# A nanobody against the BrnT toxin

The starting design was a 125-residue nanobody facing BrnT, the toxin of a type II toxin-antitoxin system from Thermodesulfobacteriota. All structures and outcomes here were computed, and none has been tested experimentally.

Target: MDIWHTLNGFDFVWDEKKARKNLISHNISFEEACEVFFDPFYKLEDASRHGEERRGLIGYSESGRMLYVVSVEKGDEAWRIVSARKAVKKERRQYEEENDFV

Starting nanobody: QVQLQESGGGLVQPGGSLRLSCAASGLGNRPFGAGWFRQAPGKEREFVAMIHAGGSYTDYADSVKGRFTISRDNGKNTVYLQMDSLKPEDTAVYYCAARVFSPSVSDYFDNYLSWGQGTQVTVSS

Computed backbone of the complex, before any changes:
Amino acid sequence: MDIWHTLNGFDFVWDEKKARKNLISHNISFEEACEVFFDPFYKLEDASRHGEERRGLIGYSESGRMLYVVSVEKGDEAWRIVSARKAVKKERRQYEEENDFV
Amino acid sequence: QVQLQESGGGLVQPGGSLRLSCAASGLGNRPFGAGWFRQAPGKEREFVAMIHAGGSYTDYADSVKGRFTISRDNGKNTVYLQMDSLKPEDTAVYYCAARVFSPSVSDYFDNYLSWGQGTQVTVSS
């Protein structure tokens, strides 16, 4: 069942069962994951697999957790959240180096 | 495309205060978060402070923590840097920077960090 969420004028969608599994496994809600899209220094990477275009985002949520969020475009005006977890050390370095956080 | 403009720099004595502004245009209804960087002559550009577009998360370089405060104005697409207890070592050109999310497919390949032109802050007797 798809859940729709609007944050800051942009629409996000996700599968309810995936969101529950992600919360249990990683202690991260997909509502919090959406916040990463509004970190002014998010690092974007291609996470595409098997011909499906996916974006990986590294950045901070409003509560100050650095997350790695995988999403897929759904048309021109929405994003599907696929997964979210805490960023690992390599991803934190990528974020810091790309944005000159020396 | 988002465009950023800094203002509020100037000459101030040690111990003084300044307030920098970073105004954004081209945002439409998108919320605005940004960060500040600075570059002194002959040095690398360094991070100063950032505020998330939601306004709740902020971060500061250790060298300015407790003296500088970043904030934003919900209605004016503007981020502020309040600089108190200024020291000569704070002398630099201050730049604001931001990447603003767009859900468009074409923006996936055009997603880049926008920078302002900079504003000079000089702390001297």
């Amino acid at each position: 069942m798809d859940i729709w969420h609007t944050l800051n004028g942009f629409d996000f969608v996700w599968d309810e069962k995936k969101a529950r599994k992600n919360l249990i496994s990683h202690n991260i809600s997909f509502e919090e994951a959406c916040e990463v899209f509004f970190d002014p220094f998010y690092k974007l990477e291609d996470a595409s697999r098997h011909g499906e275009e996916r974006r990986g985002l590294i950045g901070y949520s409003e509560s100050g957790r650095m997350l790695y969020v995988v999403s897929v475009e759904k048309g021109d005006e929405a994003w599907r959240i696929v997964s979210a977890r805490k960023a690992v050390k390599k991803e934190r370095r990528q974020y810091e180096e790309e944005n000159d956080f020396v | 495309q988002v465009q950023l403009q800094e203002s509020g720099g100037g000459l101030v004595q040690p111990g003084g205060s300044l307030r920098l502004s970073c105004a954004a245009s081209g945002l439409g209804n998108r919320p605005f978060g940004a960060g500040w960087f600075r570059q002194a002559p002959g040095k690398e550009r360094e991070f100063v402070a950032m505020i998330h577009a939601g306004g709740s998360y902020t971060d500061y370089a250790d060298s300015v923590k407790g003296r500088f405060t970043i904030s934003r104005d919900n209605g004016k697409n503007t981020v502020y840097l309040q600089m108190d207890s200024l020291k000569p070592e704070d002398t630099a050109v201050y730049y604001c920077a931001a990447r603003v999310f767009s859900p468009s497919v074409s923006d996936y390949f055009d997603n880049y960090l926008s920078w302002g032109q900079g504003t000079q802050v000089t702390v001297s007797s």

Numbering is sequential along each chain, with no antibody scheme. The nanobody's CDR2 loop lay against target Y60, E62 and G64, making several backbone hydrogen bonds to E62. CDR3 reached the target's aromatic F10, F37, F38, Y42 and W79, while CDR1 touched target N8, F10 and F38. The framework rested on target F41 and the C-terminal tail. All edits were to the nanobody.

## CDR3 and the neighbouring loops

Y108K, in CDR3, made predicted affinity far lower and left no reliable pose. Y108 had no steady target contact, so the contacts did not explain the loss. The ring may have supported the loop's shape.

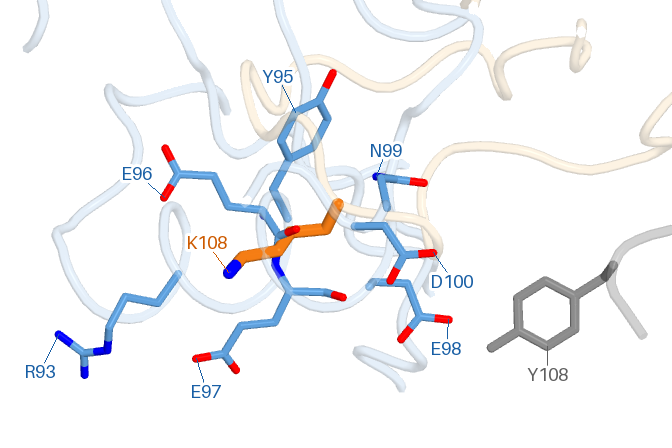
Y108K laid onto the earlier pose near target Y95 and E96 to D100, with the old side chain gray, the new one orange and target residues blue. Throughout, dashed lines are the polar contacts of just the one model drawn; the text counts only contacts that most of the models share.

With L113F, predicted affinity was lower. The leucine had rested on target F41. Phenylalanine kept that contact and added target F101, but the nanobody's P103 left target F10, suggesting that the extra bulk disturbed CDR3 elsewhere.

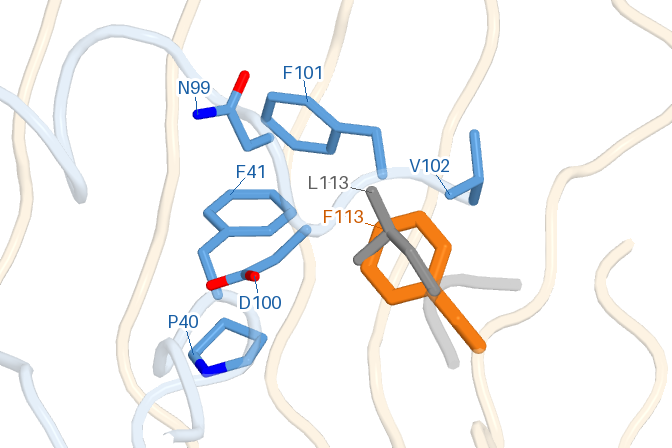
L113F beside target P40, F41 and F101.

G54H/R99V/F101Y/D107W gave far lower predicted affinity, and the complex could not be modelled with confidence. The nanobody's G54 had bonded to target E62, its R99 to the backbone of target P40 and Y42, and its F101 had sat among target aromatics. D107 only grazed target R55. Valine cannot replace arginine's side-chain hydrogen bonds, but no edit was isolated.

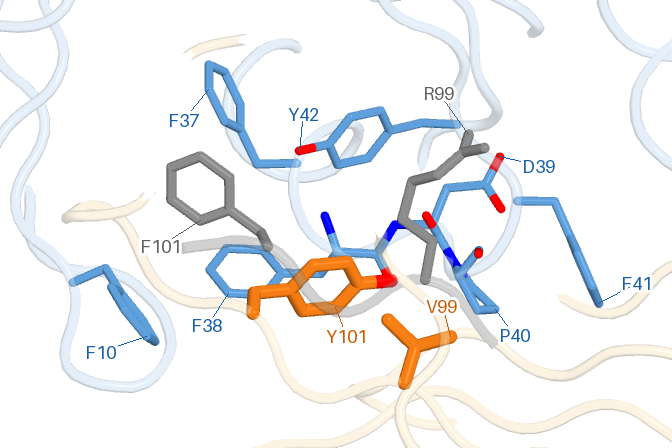
F101Y and R99V with target F10 and F37 to Y42.

Predicted affinity was also far lower for G33V/G55Q/Y57L, with no dependable pose. G33 had skimmed target P40, G55 had bonded to target E62, and Y57 had covered target Y60, E62 and G64. Replacing glycines restricts backbone shape, which may have compounded the loss of the ring.

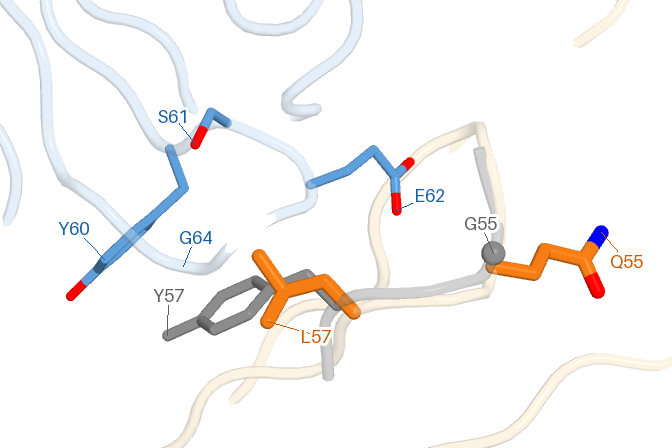
Y57L and G55Q beside target Y60, S61, E62 and G64.

## CDR3 and the target's aromatic residues

V105Y gave higher predicted affinity and became the best design so far. Valine had touched only target E73. Tyrosine lay against target F10 and D76 to W79, and hydrogen-bonded to the backbone of target D11 and E77. A broad ring with a polar tip appeared to suit this mix of aromatic side chains and available backbone, even though the nanobody's F101 and P103 gave up target F10.

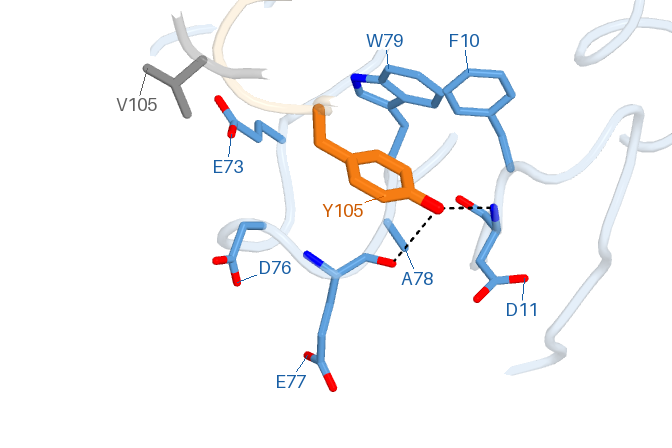
V105Y, with the old binder laid onto the new pose, among target F10, D11, E73 and D76 to W79.

Adding R99G/F101L/Y108K left predicted affinity far lower and the pose uncertain. In the V105Y design, R99 leaned on target P40 and Y42, and the nanobody's F101 on target F38 and Y42. Y108 now nestled against target F10, F37 and W79, bonding to that F37's backbone. Removing these side chains together probably stripped away too much packing surface.

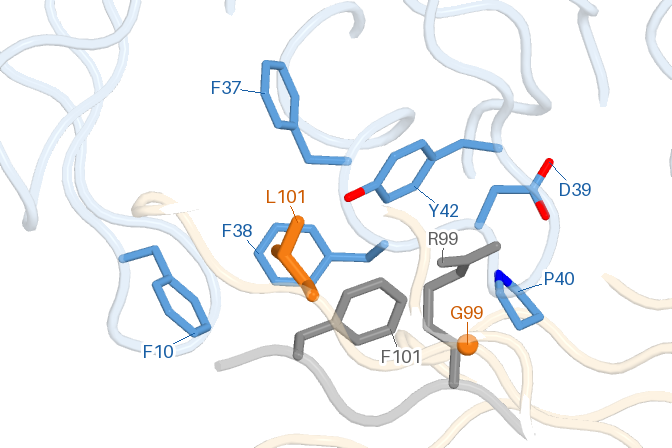
F101L and R99G near target F10, F37, F38, P40 and Y42.

For P31K/G33R/G54V, predicted affinity was far lower, with no convincing placement. P31 had contacted target N8 and F38, while the glycines sat by target P40 and E62. Larger residues at either glycine site could have crowded the interface or strained a loop.

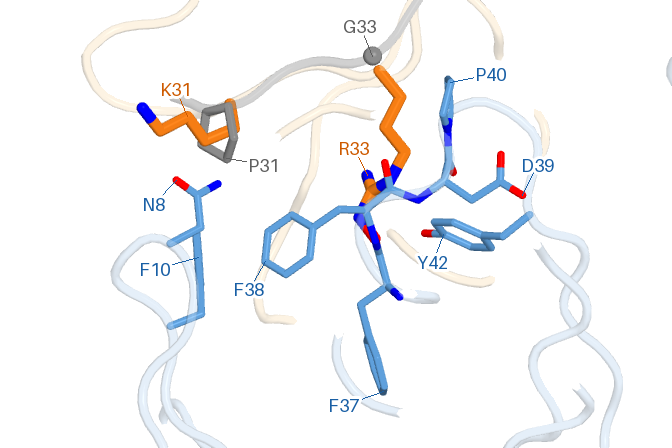
G33R and P31K near target N8, F10, F38 and P40.

S102D, in CDR3, resulted in lower predicted affinity. Serine had brushed target F10, whereas aspartate found no steady partner. The pose shifted: the nanobody's R30 and F101 gained target F10, but its M50, H52 and R99 lost contacts. An unpaired charge may have unsettled the loop.

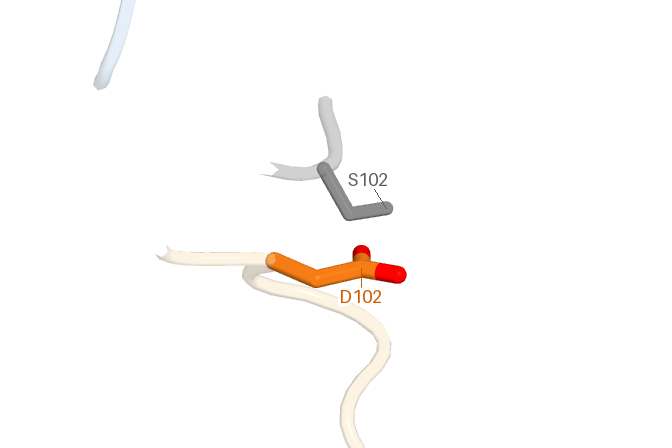
S102D, with no target residue close enough to draw.

M50V/Y105K/F109E led to far lower predicted affinity and no trustworthy pose. M50 had touched target P40, F41 and F101, and Y105 had covered its site by target W79. F109 had sat among target F37, Y42, L44, R55, L57 and W79. Those largely nonpolar surroundings would probably accommodate a glutamate poorly, though all three edits may have contributed.

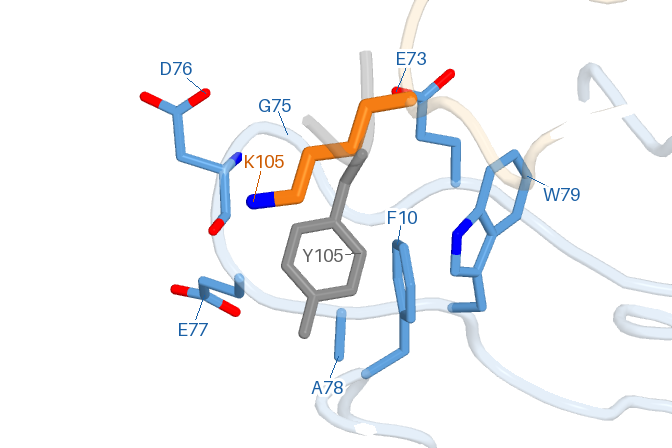
Y105K beside target F10, E73 and G75 to W79.

## CDR2 and the loop edges

Predicted affinity was higher with P31K/H52M/Y57F/N111S, and these edits were carried forward alongside V105Y. H52 had hydrogen-bonded to target E62 and the backbone of target E35, D39 and Y60. Methionine gave up those bonds and packed along target D39 and Y60 to E62. F57 kept the tyrosine's packing partners but lost its backbone bond to E62.

K31 traded proline's packing for a backbone bond to target N8, and S111 bonded to target Y42, where asparagine had no steady contact. No edit could take sole credit, but the histidine's polar network was evidently dispensable in this combination.

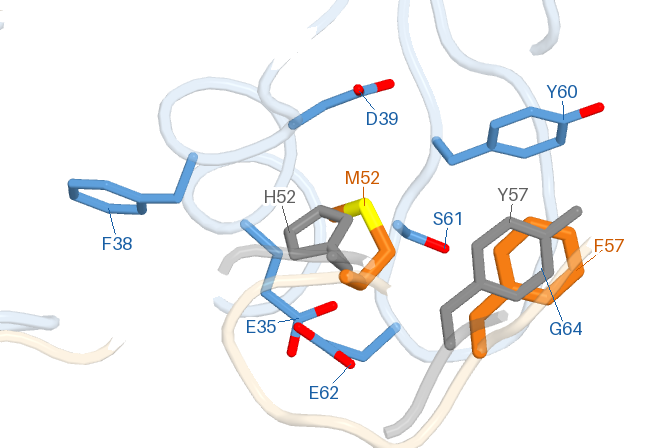
H52M and Y57F with target E35, F38, D39, Y60, E62 and G64.

R30S/D59M/F101Y/S106R left predicted affinity about the same and was not kept. M59 settled against target Y60 and F101, which aspartate had only grazed. Y101 lightly touched target F37 to P40 and Y42, where the phenylalanine had no steady contact in this design. Position 30 lost its faint contacts, and position 106 kept its backbone bond to target D76 but lost that to E73. Gains and losses may have cancelled.

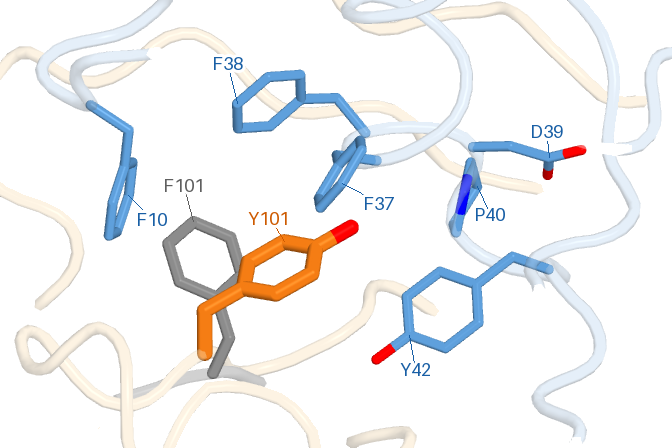
F101Y near target F10, F37 to P40 and Y42.

N29D/V100G/Y112E brought higher predicted affinity and became the best design so far. None of these CDR1 and CDR3 positions touched the target steadily, before or after. The nanobody's L113 gained target P40 and its S111 lost the bond to target Y42. These small changes did not explain the outcome; an effect on loop shape was possible.

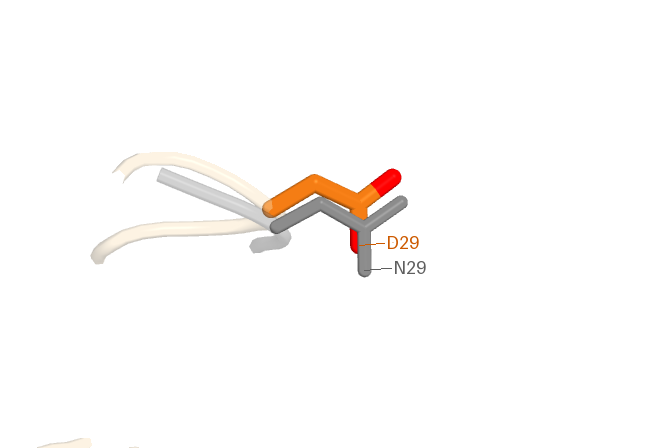
N29D, with no target residue within drawing range.

With G55A, predicted affinity was essentially unchanged, and glycine stayed. Alanine preserved the backbone bond to target E62, while the nanobody's R30 gained target G9 and its D59 bonded to target Y60. There seemed to be room for a methyl group, but no benefit.

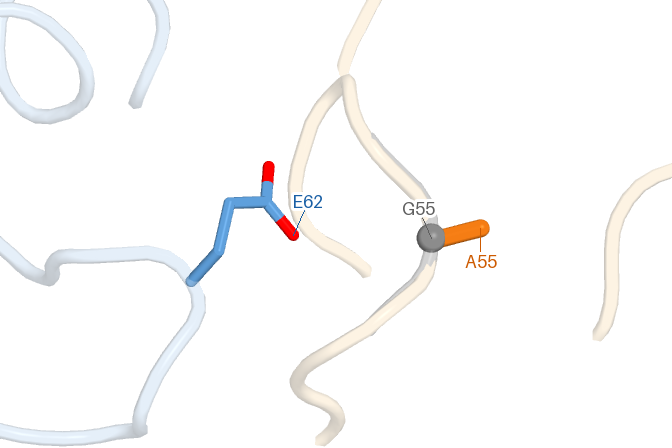
G55A beside target E62.

## Side chains across the three loops

G33K/G54Q/D59T/Y105R made predicted affinity far lower. K33 pressed on target F38 and P40, which glycine had merely skimmed. Q54 kept the backbone bond to target E62 and added packing, while T59 remained peripheral. R105 only grazed target D76 and W79, losing the tyrosine's packing and hydrogen bonds. A positive charge near these acidic residues seemed a poor substitute for the ring, though the other edits may have mattered.

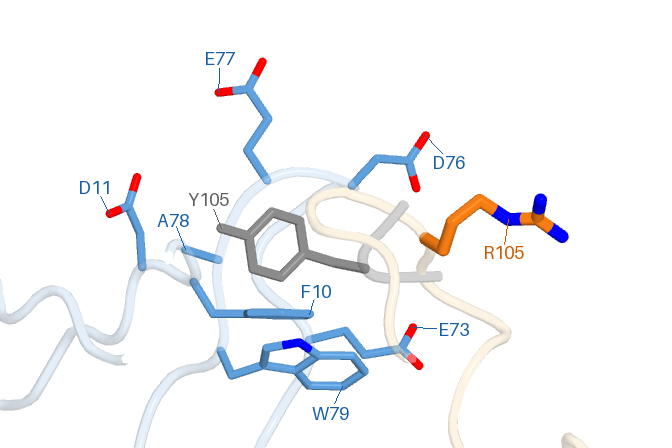
Y105R with target F10, D11, E73 and D76 to W79.

Far lower predicted affinity followed K31R/S56I/R99Q/Y105N, and the pose moved. R31 added packing on target N8, and I56 kept serine's contacts with target E62. Q99 left target Y42 for F38, its hydrogen bond moving from the target's P40 backbone to F37. N105 retained only target D76, again consistent with this site favoring a large ring.

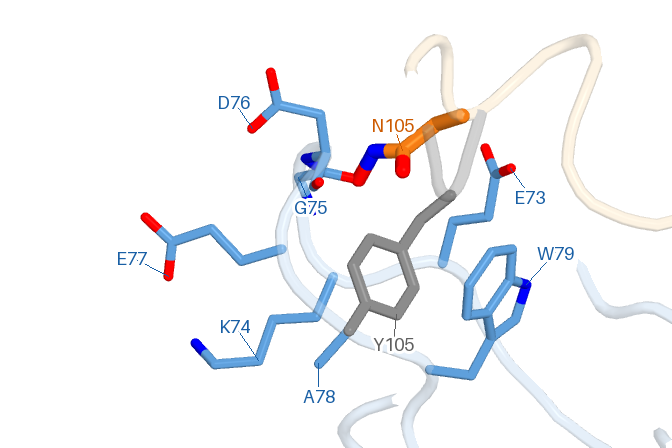
Y105N beside target E73 to W79.

With A34L/G55R/R99W/F109W, predicted affinity was far lower and no pose was credible. A34 had lain just beside target P40 and F41, G55 at target E62, R99 on target P40 and Y42, and F109 in its largely nonpolar site. Every edit added bulk, so crowding was plausible, but its location was unknown.

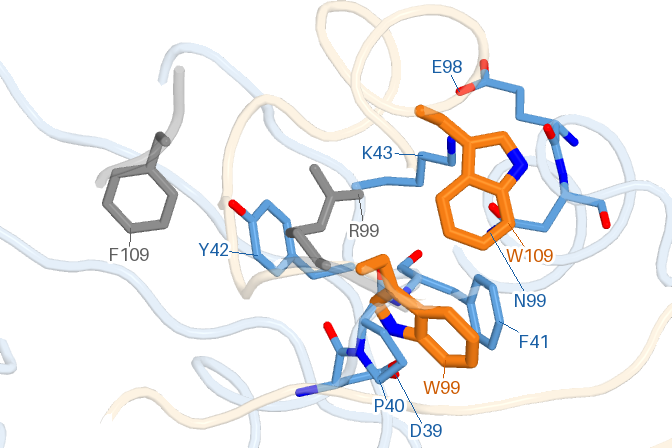
F109W and R99W laid onto the earlier pose, near target D39 to K43, E98 and N99.

F57L gave far lower predicted affinity. Leucine touched the same target residues as phenylalanine, Y60, E62 and G64, so the contacts alone did not explain it. A flat ring probably covered this surface better than a branched chain, which would also fit the earlier loss involving Y57L.

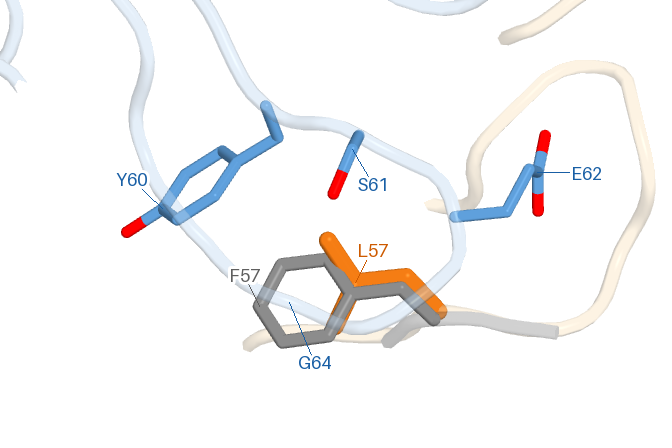
F57L against target Y60, S61, E62 and G64.

## What this target wants from a binder

The best design overall carried N29D/P31K/H52M/Y57F/V100G/V105Y/N111S/Y112E. Its interface was modelled confidently, and its predicted affinity was far higher than the starting design's.

Final nanobody: QVQLQESGGGLVQPGGSLRLSCAASGLGDRKFGAGWFRQAPGKEREFVAMIMAGGSFTDYADSVKGRFTISRDNGKNTVYLQMDSLKPEDTAVYYCAARGFSPSYSDYFDSELSWGQGTQVTVSS

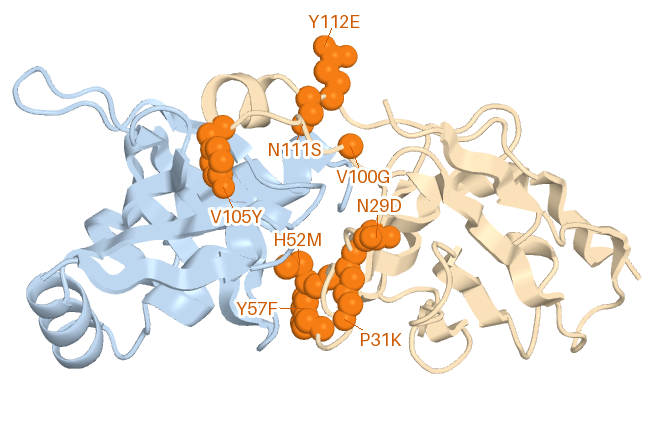
The final complex, target pale blue and nanobody pale orange, with side chains that differ from the start as orange spheres.

The predictions favor aromatic side chains in two regions. In CDR3, tyrosine at 105 covers target F10 and D76 to W79 while bonding to target backbone. Y108 and F109 pack around target F37, Y42 and W79, although their individual contributions at that site were not isolated. In CDR2, position 57 favors a ring against target Y60, E62 and G64, with methionine fitting beside it at 52 and the backbone of 53 to 56 bonding to target E62.

Between these regions, the predictions support keeping R99 at target P40 and Y42, and leucine at 113 against target F41. They argue against lysine at 108, aspartate at 102, leucine at 57 and phenylalanine at 113, each tested alone. Evidence from combined edits also discourages non-aromatic polar residues at 105, replacing R99 or F109, and putting larger side chains at glycines 33 and 54, or anything much beyond alanine at 55.